# Shaping a helical minibinder against a DUF3052 protein

Target, a DUF3052 domain-containing protein from Clostridium: MESTVYKKMRLKEGTSGVYLYAPEAYIDMAAEQDFVNFSEKDKYGFVHLFISSKKDYEDRIDEAISKLEDGGALWISYPKSDRKNKYDVNRDILFALTPEKDYIACSSVALDEIWAAMRFKKI

Starting binder, 86 residues: SNLSPEERKMAYLQARVMAKELLELLEEEYGKAPYTEEEVEKASDEELLAMLADIVRRALAEGRPEDLDVFEFFYEVLQEIIRALQ

Structure prediction before any mutation:
């Protein structure tokens, strides 16, 4: 997983960020780069939530939103299903769920072979 | 179409958000956007769908290989929106 993903996400250098429930490979990559500023704050311009199920979304989404600055970038990552691994969360499910929180999908990038990431904006 | 009035509004809002996002990407990464923010803001719902289709078509035709996954996402969602509104 490469730190060039933050440029694919169209983040500005020096953006304040937080990641929540991220896998170890992401944490290691985030620690090795200075493009996104992960210093602790009350609210962030970039919030990156990781989920592996619909239940994870339900349990975690309000926390993620509570950390987001007005006009900030909310990104949600979920694992891509394949023939061996079937997940109960995917692109279509996130499209259906996030409007209940006044968020709408507006972009998507792949982080790696396992993780997709979608950007959401407040309606 | 079996969409409620509220579902139709959400579909057009989705298209409007996508059009703005893709225009920003084209301006920032390619130095050219075919429409201004004002033109998108003033477009009717039907005009907006036509604009989005044109933006996606240009992005796919002129896009660099490393950007195709992003442009294909926009294409796929646009097709789903059009199908839902029929």
């Amino acid at each position: 997983m490469e730190s060039t993903v933050y440029k694919k996400m169209r983040l500005k250098e020096g953006t304040s960020g937080v990641y929540l429930y991220a896998p170890e490979a992401y944490i290691d990559m985030a620690a090795e780069q200075d493009f996104v500023n992960f210093s602790e704050k009350d609210k962030y311009g970039f919030v990156h939530l990781f989920i592996s199920s619909k239940k994870d979304y339900e349990d975690r989404i309000d926390e993620a939103i509570s950390k987001l600055e007005d006009g900030g970038a909310l990104w949600i990552s979920y694992p891509k299903s394949d023939r061996k691994n079937k997940y109960d969360v995917n692109r279509d499910i996130l499209f259906a769920l996030t409007p209940e929180k006044d968020y709408i999908a507006c972009s998507s990038v792949a982080l790696d072979e396992i993780w997709a990431a979608m950007r959401f904006k407040k309606i | 179409s079996n969409l409620s009035p509220e579902e139709r509004k959400m579909a057009y809002l989705q298209a409007r958000v996508m059009a703005k996002e893709l225009l920003e990407l084209l301006e920032e990464e390619y130095g050219k956007a075919p429409y201004t923010e004002e033109e998108v803001e003033k477009a009717s719902d039907e005009e907006l769908l036509a604009m989005l289709a044109d933006i996606v078509r240009r992005a796919l035709a002129e896009g660099r290989p490393e950007d195709l996954d992003v442009f294909e996402f926009f294409y796929e969602v646009l097709q789903e929106i059009i199908r839902a509104l029929q």

The site centered on target strand residues I104 to A110 and M118. Nearby lay hydrophobic F95, P99 and I123 and basic K8, R10, R91, R119 and K121. The binder approached with helix 1, including L13, Q14, V17 and E21, and helix 4, including D69, F73, V77 and E80.

Nothing was measured in a laboratory: structures and outcomes alike were computed. Each design was compared with its parent, the best design up to that point. Swaps always refer to binder residues.

## The strand face and its neighbors

With F73→W + L78→H, the predicted result was a large improvement in binding. In helix 4, W73 kept phenylalanine's contacts with target F95, S107, S108 and M118, trading R91 for C106. Position 78 made no steady target contact before or after. The broader indole may have covered the strand better, though neither swap was tested alone. This design became the parent.

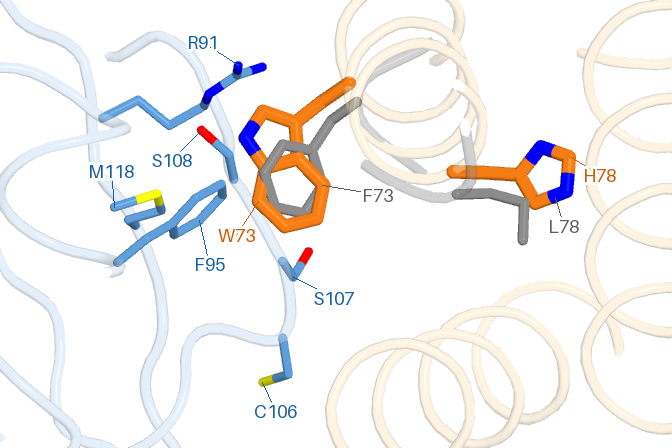
F73→W + L78→H near target F95, C106, S107 and M118, with old side chains gray, new ones orange and target residues blue. The close-ups each come from a single predicted structure, whose polar contacts are dashed; only those that persist from model to model count as bonds in the text.

The Q14→E + E66→Q change hurt predicted binding badly. E14 kept target I104 and added F95, while Q66 lost a backbone hydrogen bond to target K8. Placing a charge against hydrophobic side chains may have been costly. The parent stayed.

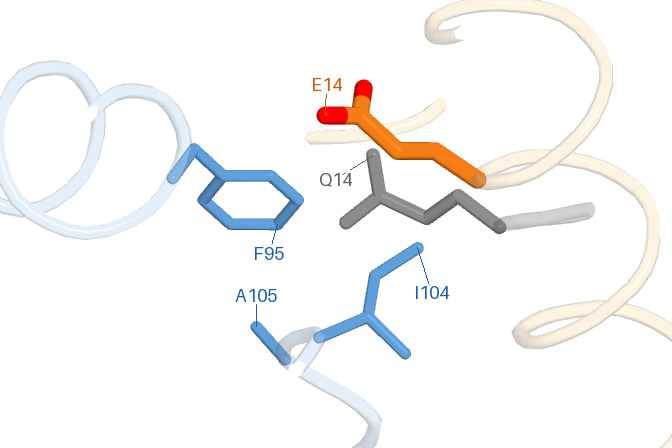
Q14→E beside target F95, I104 and A105.

For L13→V + E21→R, the computed effect was strongly unfavorable. The shorter V13 lost target I104 and I123. E21 had formed salt bridges with target R10, R119 and K121, whereas R21 lay against F95, P99 and I104 in a different pose. Charge repulsion plausibly contributed to the move.

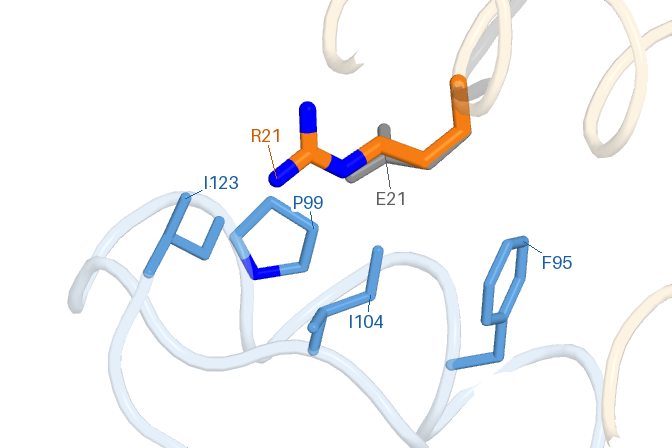
E21→R near target F95, P99 and I104, with the old binder laid onto the new pose.

Taking on L25→D + V77→I brought a large predicted loss. D25 added a salt bridge to target R10, but binder E21 and E28 lost theirs, so the new acid may merely have competed with them. In helix 4, I77 kept target F95 but lost R91.

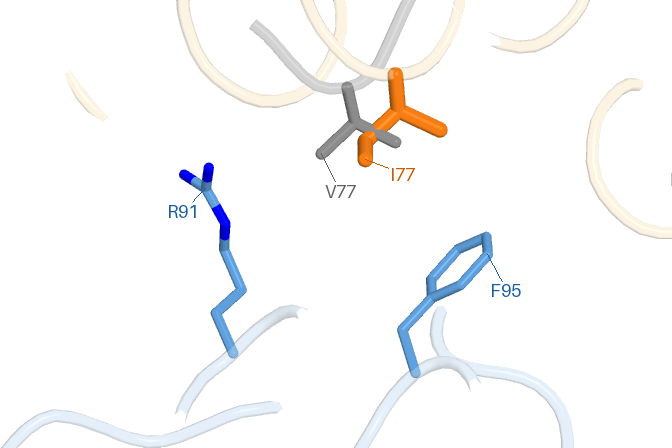
V77→I beside target R91 and F95.

## The basic patch and the helix 4 face

The E21→Y + E80→Q change greatly weakened modelled binding. Y21 rested against target C106, S107 and R119 but could not supply glutamate's salt bridges. Q80 gave up the bridge to target R91. Relieving the like-charge pairing with target D92 apparently did not compensate.

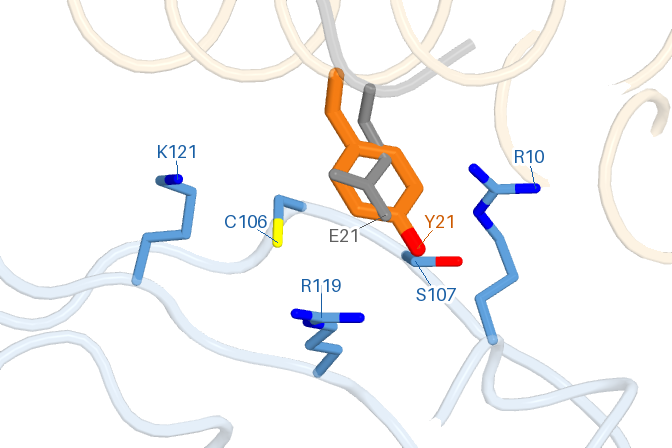
E21→Y among target R10, C106, S107, R119 and K121.

The predicted effect of F74→R + V77→I was sharply negative. In the parent, F74 touched target S107, and V77 touched R91 and F95. The variant could not be placed reliably, so its contacts offered no explanation.

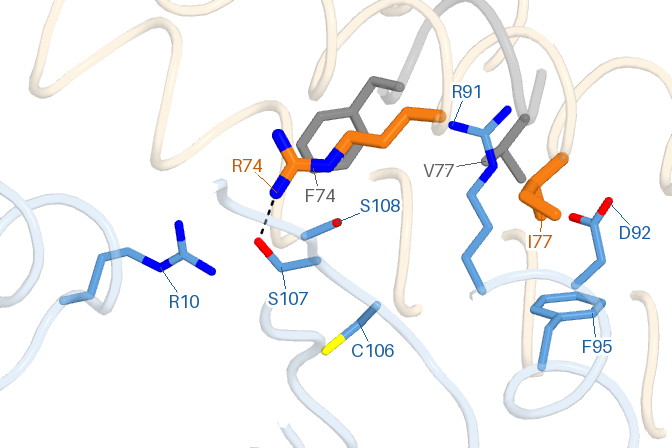
F74→R + V77→I near target R91, F95 and S107.

With E21→I + E24→D, the expected result was much poorer binding. Isoleucine removed the charge facing the basic patch, and aspartate shortened an acid that had reached target R10. Both could have weakened the attraction, but the pose was too uncertain to tell.

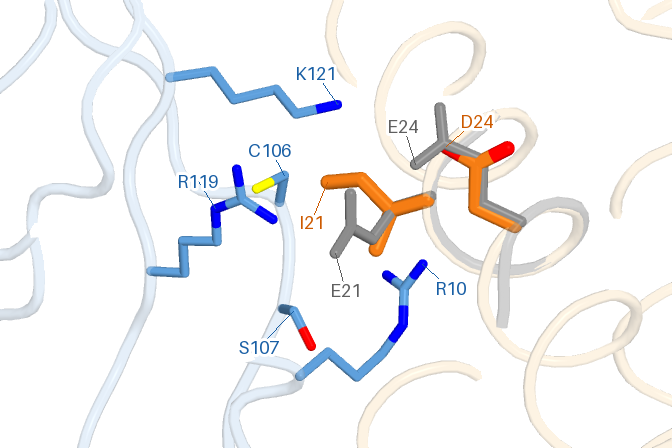
E21→I + E24→D near target R10, R119 and K121, with the variant laid onto the earlier design's pose.

The E24→I + F74→A change set predicted binding far back. Neither new residue held a steady target contact: I24 could not pair with target R10, and A74 was probably too short to reach S107.

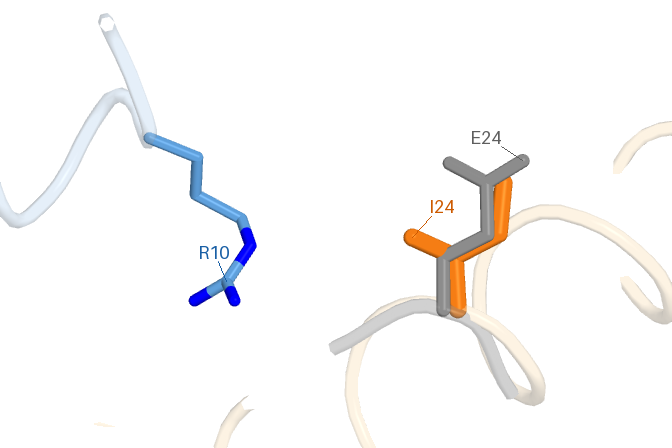
E24→I beside target R10.

For L25→V + V77→A, the modelled effect was heavily adverse. V25 still touched target R10, and A77 kept F95 but lost R91. The smaller side chains may have buried less surface, although gains elsewhere left the contacts an incomplete explanation.

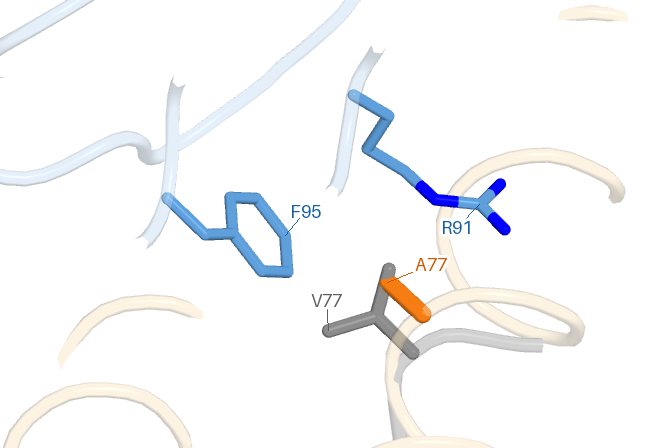
V77→A beside target R91 and F95.

Adopting E21→Y + E28→K + V70→A gave a steep predicted decline. Y21 again exchanged salt bridges for contacts with target C106, S107 and R119. K28 lost its link to target R10, which it would be expected to repel. Position 70, already only brushing the target, kept just a faint contact with S108.

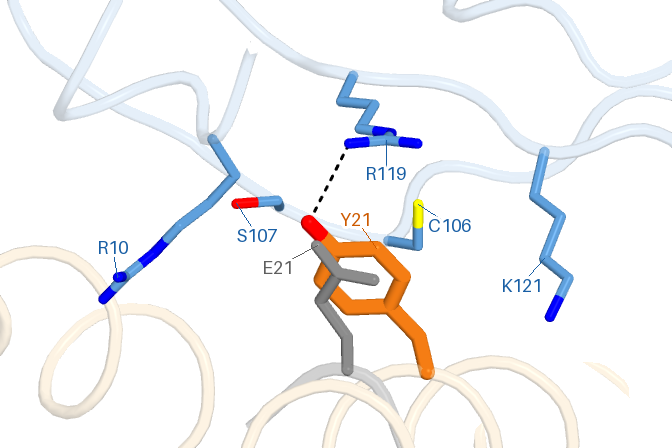
E21→Y near target R10, C106, S107 and R119.

The E21→K + E24→H change severely impaired computed binding. H24 lost target R10, and the binder shifted, with K21 hydrogen-bonding to the backbone of target F95 and A96. As with arginine, a positive residue at 21 ended up away from the basic patch.

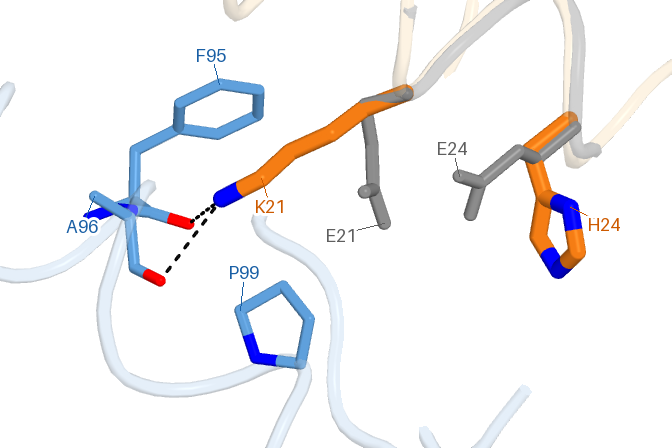
E21→K + E24→H near target F95, A96 and P99, with the old binder laid onto the new pose.

The predicted effect of V70→F + E76→M + V77→I, all in helix 4, was very unfavorable. F70 pressed more fully against target S107 and S108, but binder D69, W73 and F74 lost target K8, M118 and S107, respectively. The added ring may have crowded its neighbors. Position 76 still only grazed target R91, which I77 again lost.

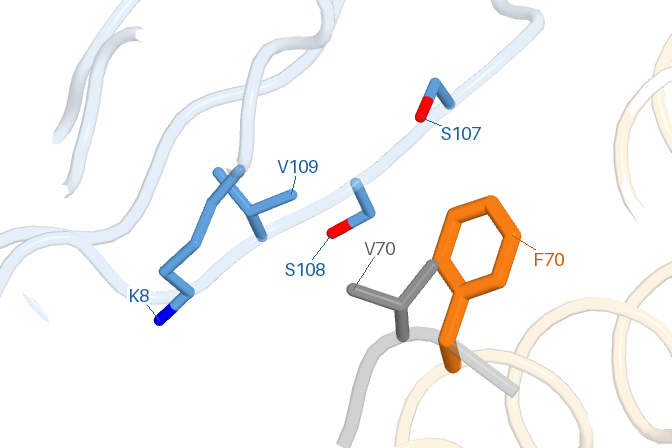
V70→F near target K8, S107, S108 and V109.

With L13→N + E21→T, the modelled result was far weaker binding. Polar N13 lost target I123 and only skimmed I104. Short, neutral T21 formed no salt bridges and hardly reached target C106. Helix 1 thus gave up both hydrophobic and ionic contacts.

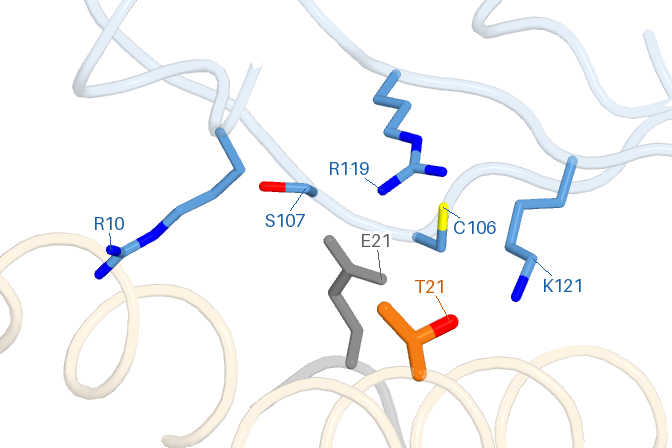
E21→T near target R10, C106, R119 and K121.

The M10→E + E21→Q + E80→R change greatly reduced predicted binding. It charged a residue that had touched target P99, neutralized the acid at the basic patch, and reversed the charge facing target R91. Any of these could have mattered, as no dependable pose emerged.

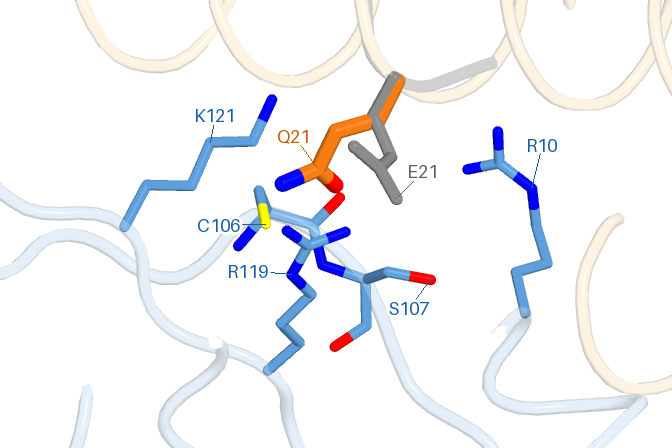
E21→Q near target R10, R119 and K121, with the variant laid onto the earlier design's pose.

## Around target K8, R10 and S107

For L25→Y + F74→H, the computed effect was favorable. Y25 kept target R10 and extended to K8, plausibly because an aromatic ring sits well against long basic side chains. H74 preserved the contact with target S107 and added a hydrogen bond that phenylalanine could not make. Binder Q14 also regained a hydrogen bond to the target A105 backbone. Either swap could have driven the gain, and both passed into the new parent.

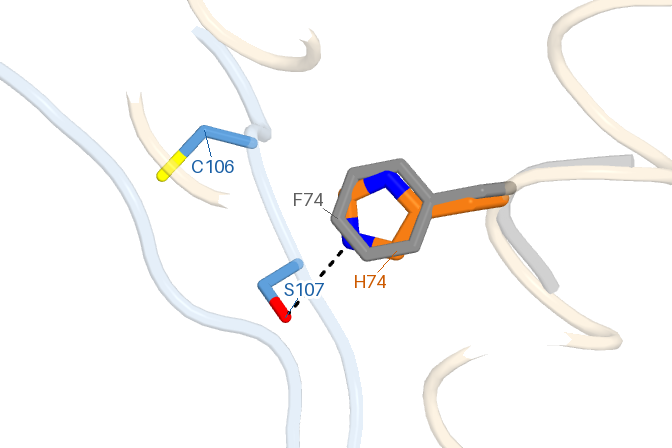
F74→H beside target C106 and S107.

Taking on E28→D + E29→M + I82→E improved predicted binding. D28 retained the salt bridge to target R10, M29 brushed target K8 as well as K7, and position 82 remained without a steady target contact. Binder D69 gained contact with target A110. These small differences did not clearly explain the improvement, but all the swaps were kept.

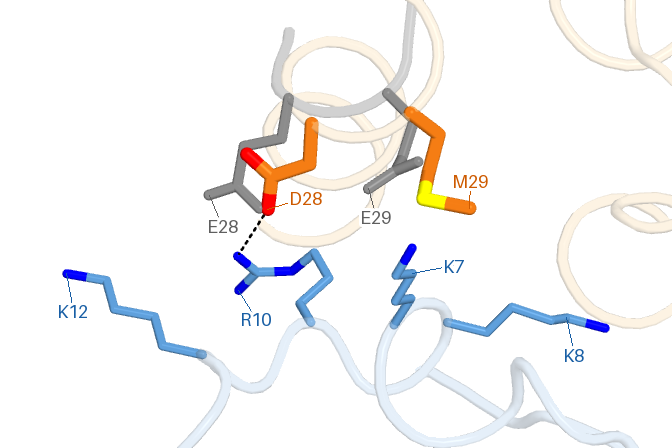
E28→D + E29→M near target K7, K8, R10 and K12.

## The assembled interface

That design was the best overall, with a confidently modelled interface and far better predicted binding than the start. It carried Y25, D28, M29, W73, H74, H78 and E82.

Final binder: SNLSPEERKMAYLQARVMAKELLEYLEDMYGKAPYTEEEVEKASDEELLAMLADIVRRALAEGRPEDLDVFEWHYEVHQEIERALQ

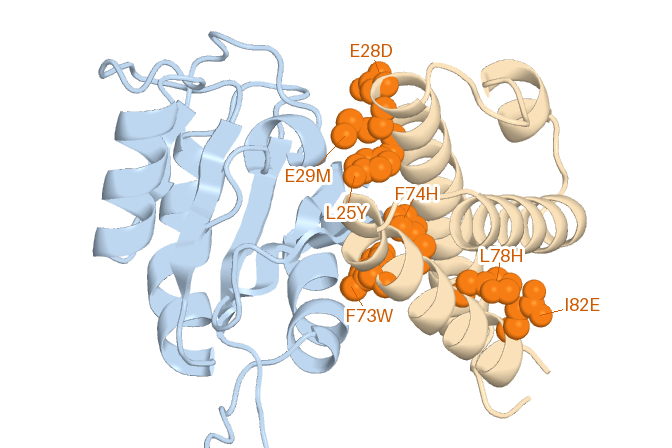
The final complex, with the target pale blue, the binder pale orange and side chains differing from the start as orange spheres.

Because swaps always came in groups, preferences at individual positions remained inferences. On helix 1, the predictions favored glutamate at 21, facing target R10, R119 and K121, with further acids at 24 and 28 and tyrosine at 25. Hydrophobic L13 and V17 covered target I104, while neutral Q14 bonded to the A105 backbone.

On helix 4, they favored tryptophan at 73, spanning target F95, the strand and M118. Beside it, a hydrogen-bonding ring at 74 suited target S107, and valine at 77 fitted against R91 and F95. Acids at 69 and 80 paired with target K8 and R91.

The predictions argued against replacing E21, especially with a positive residue, and against shortening L13, resizing V70 or V77, or adding an acid at 14 or 25.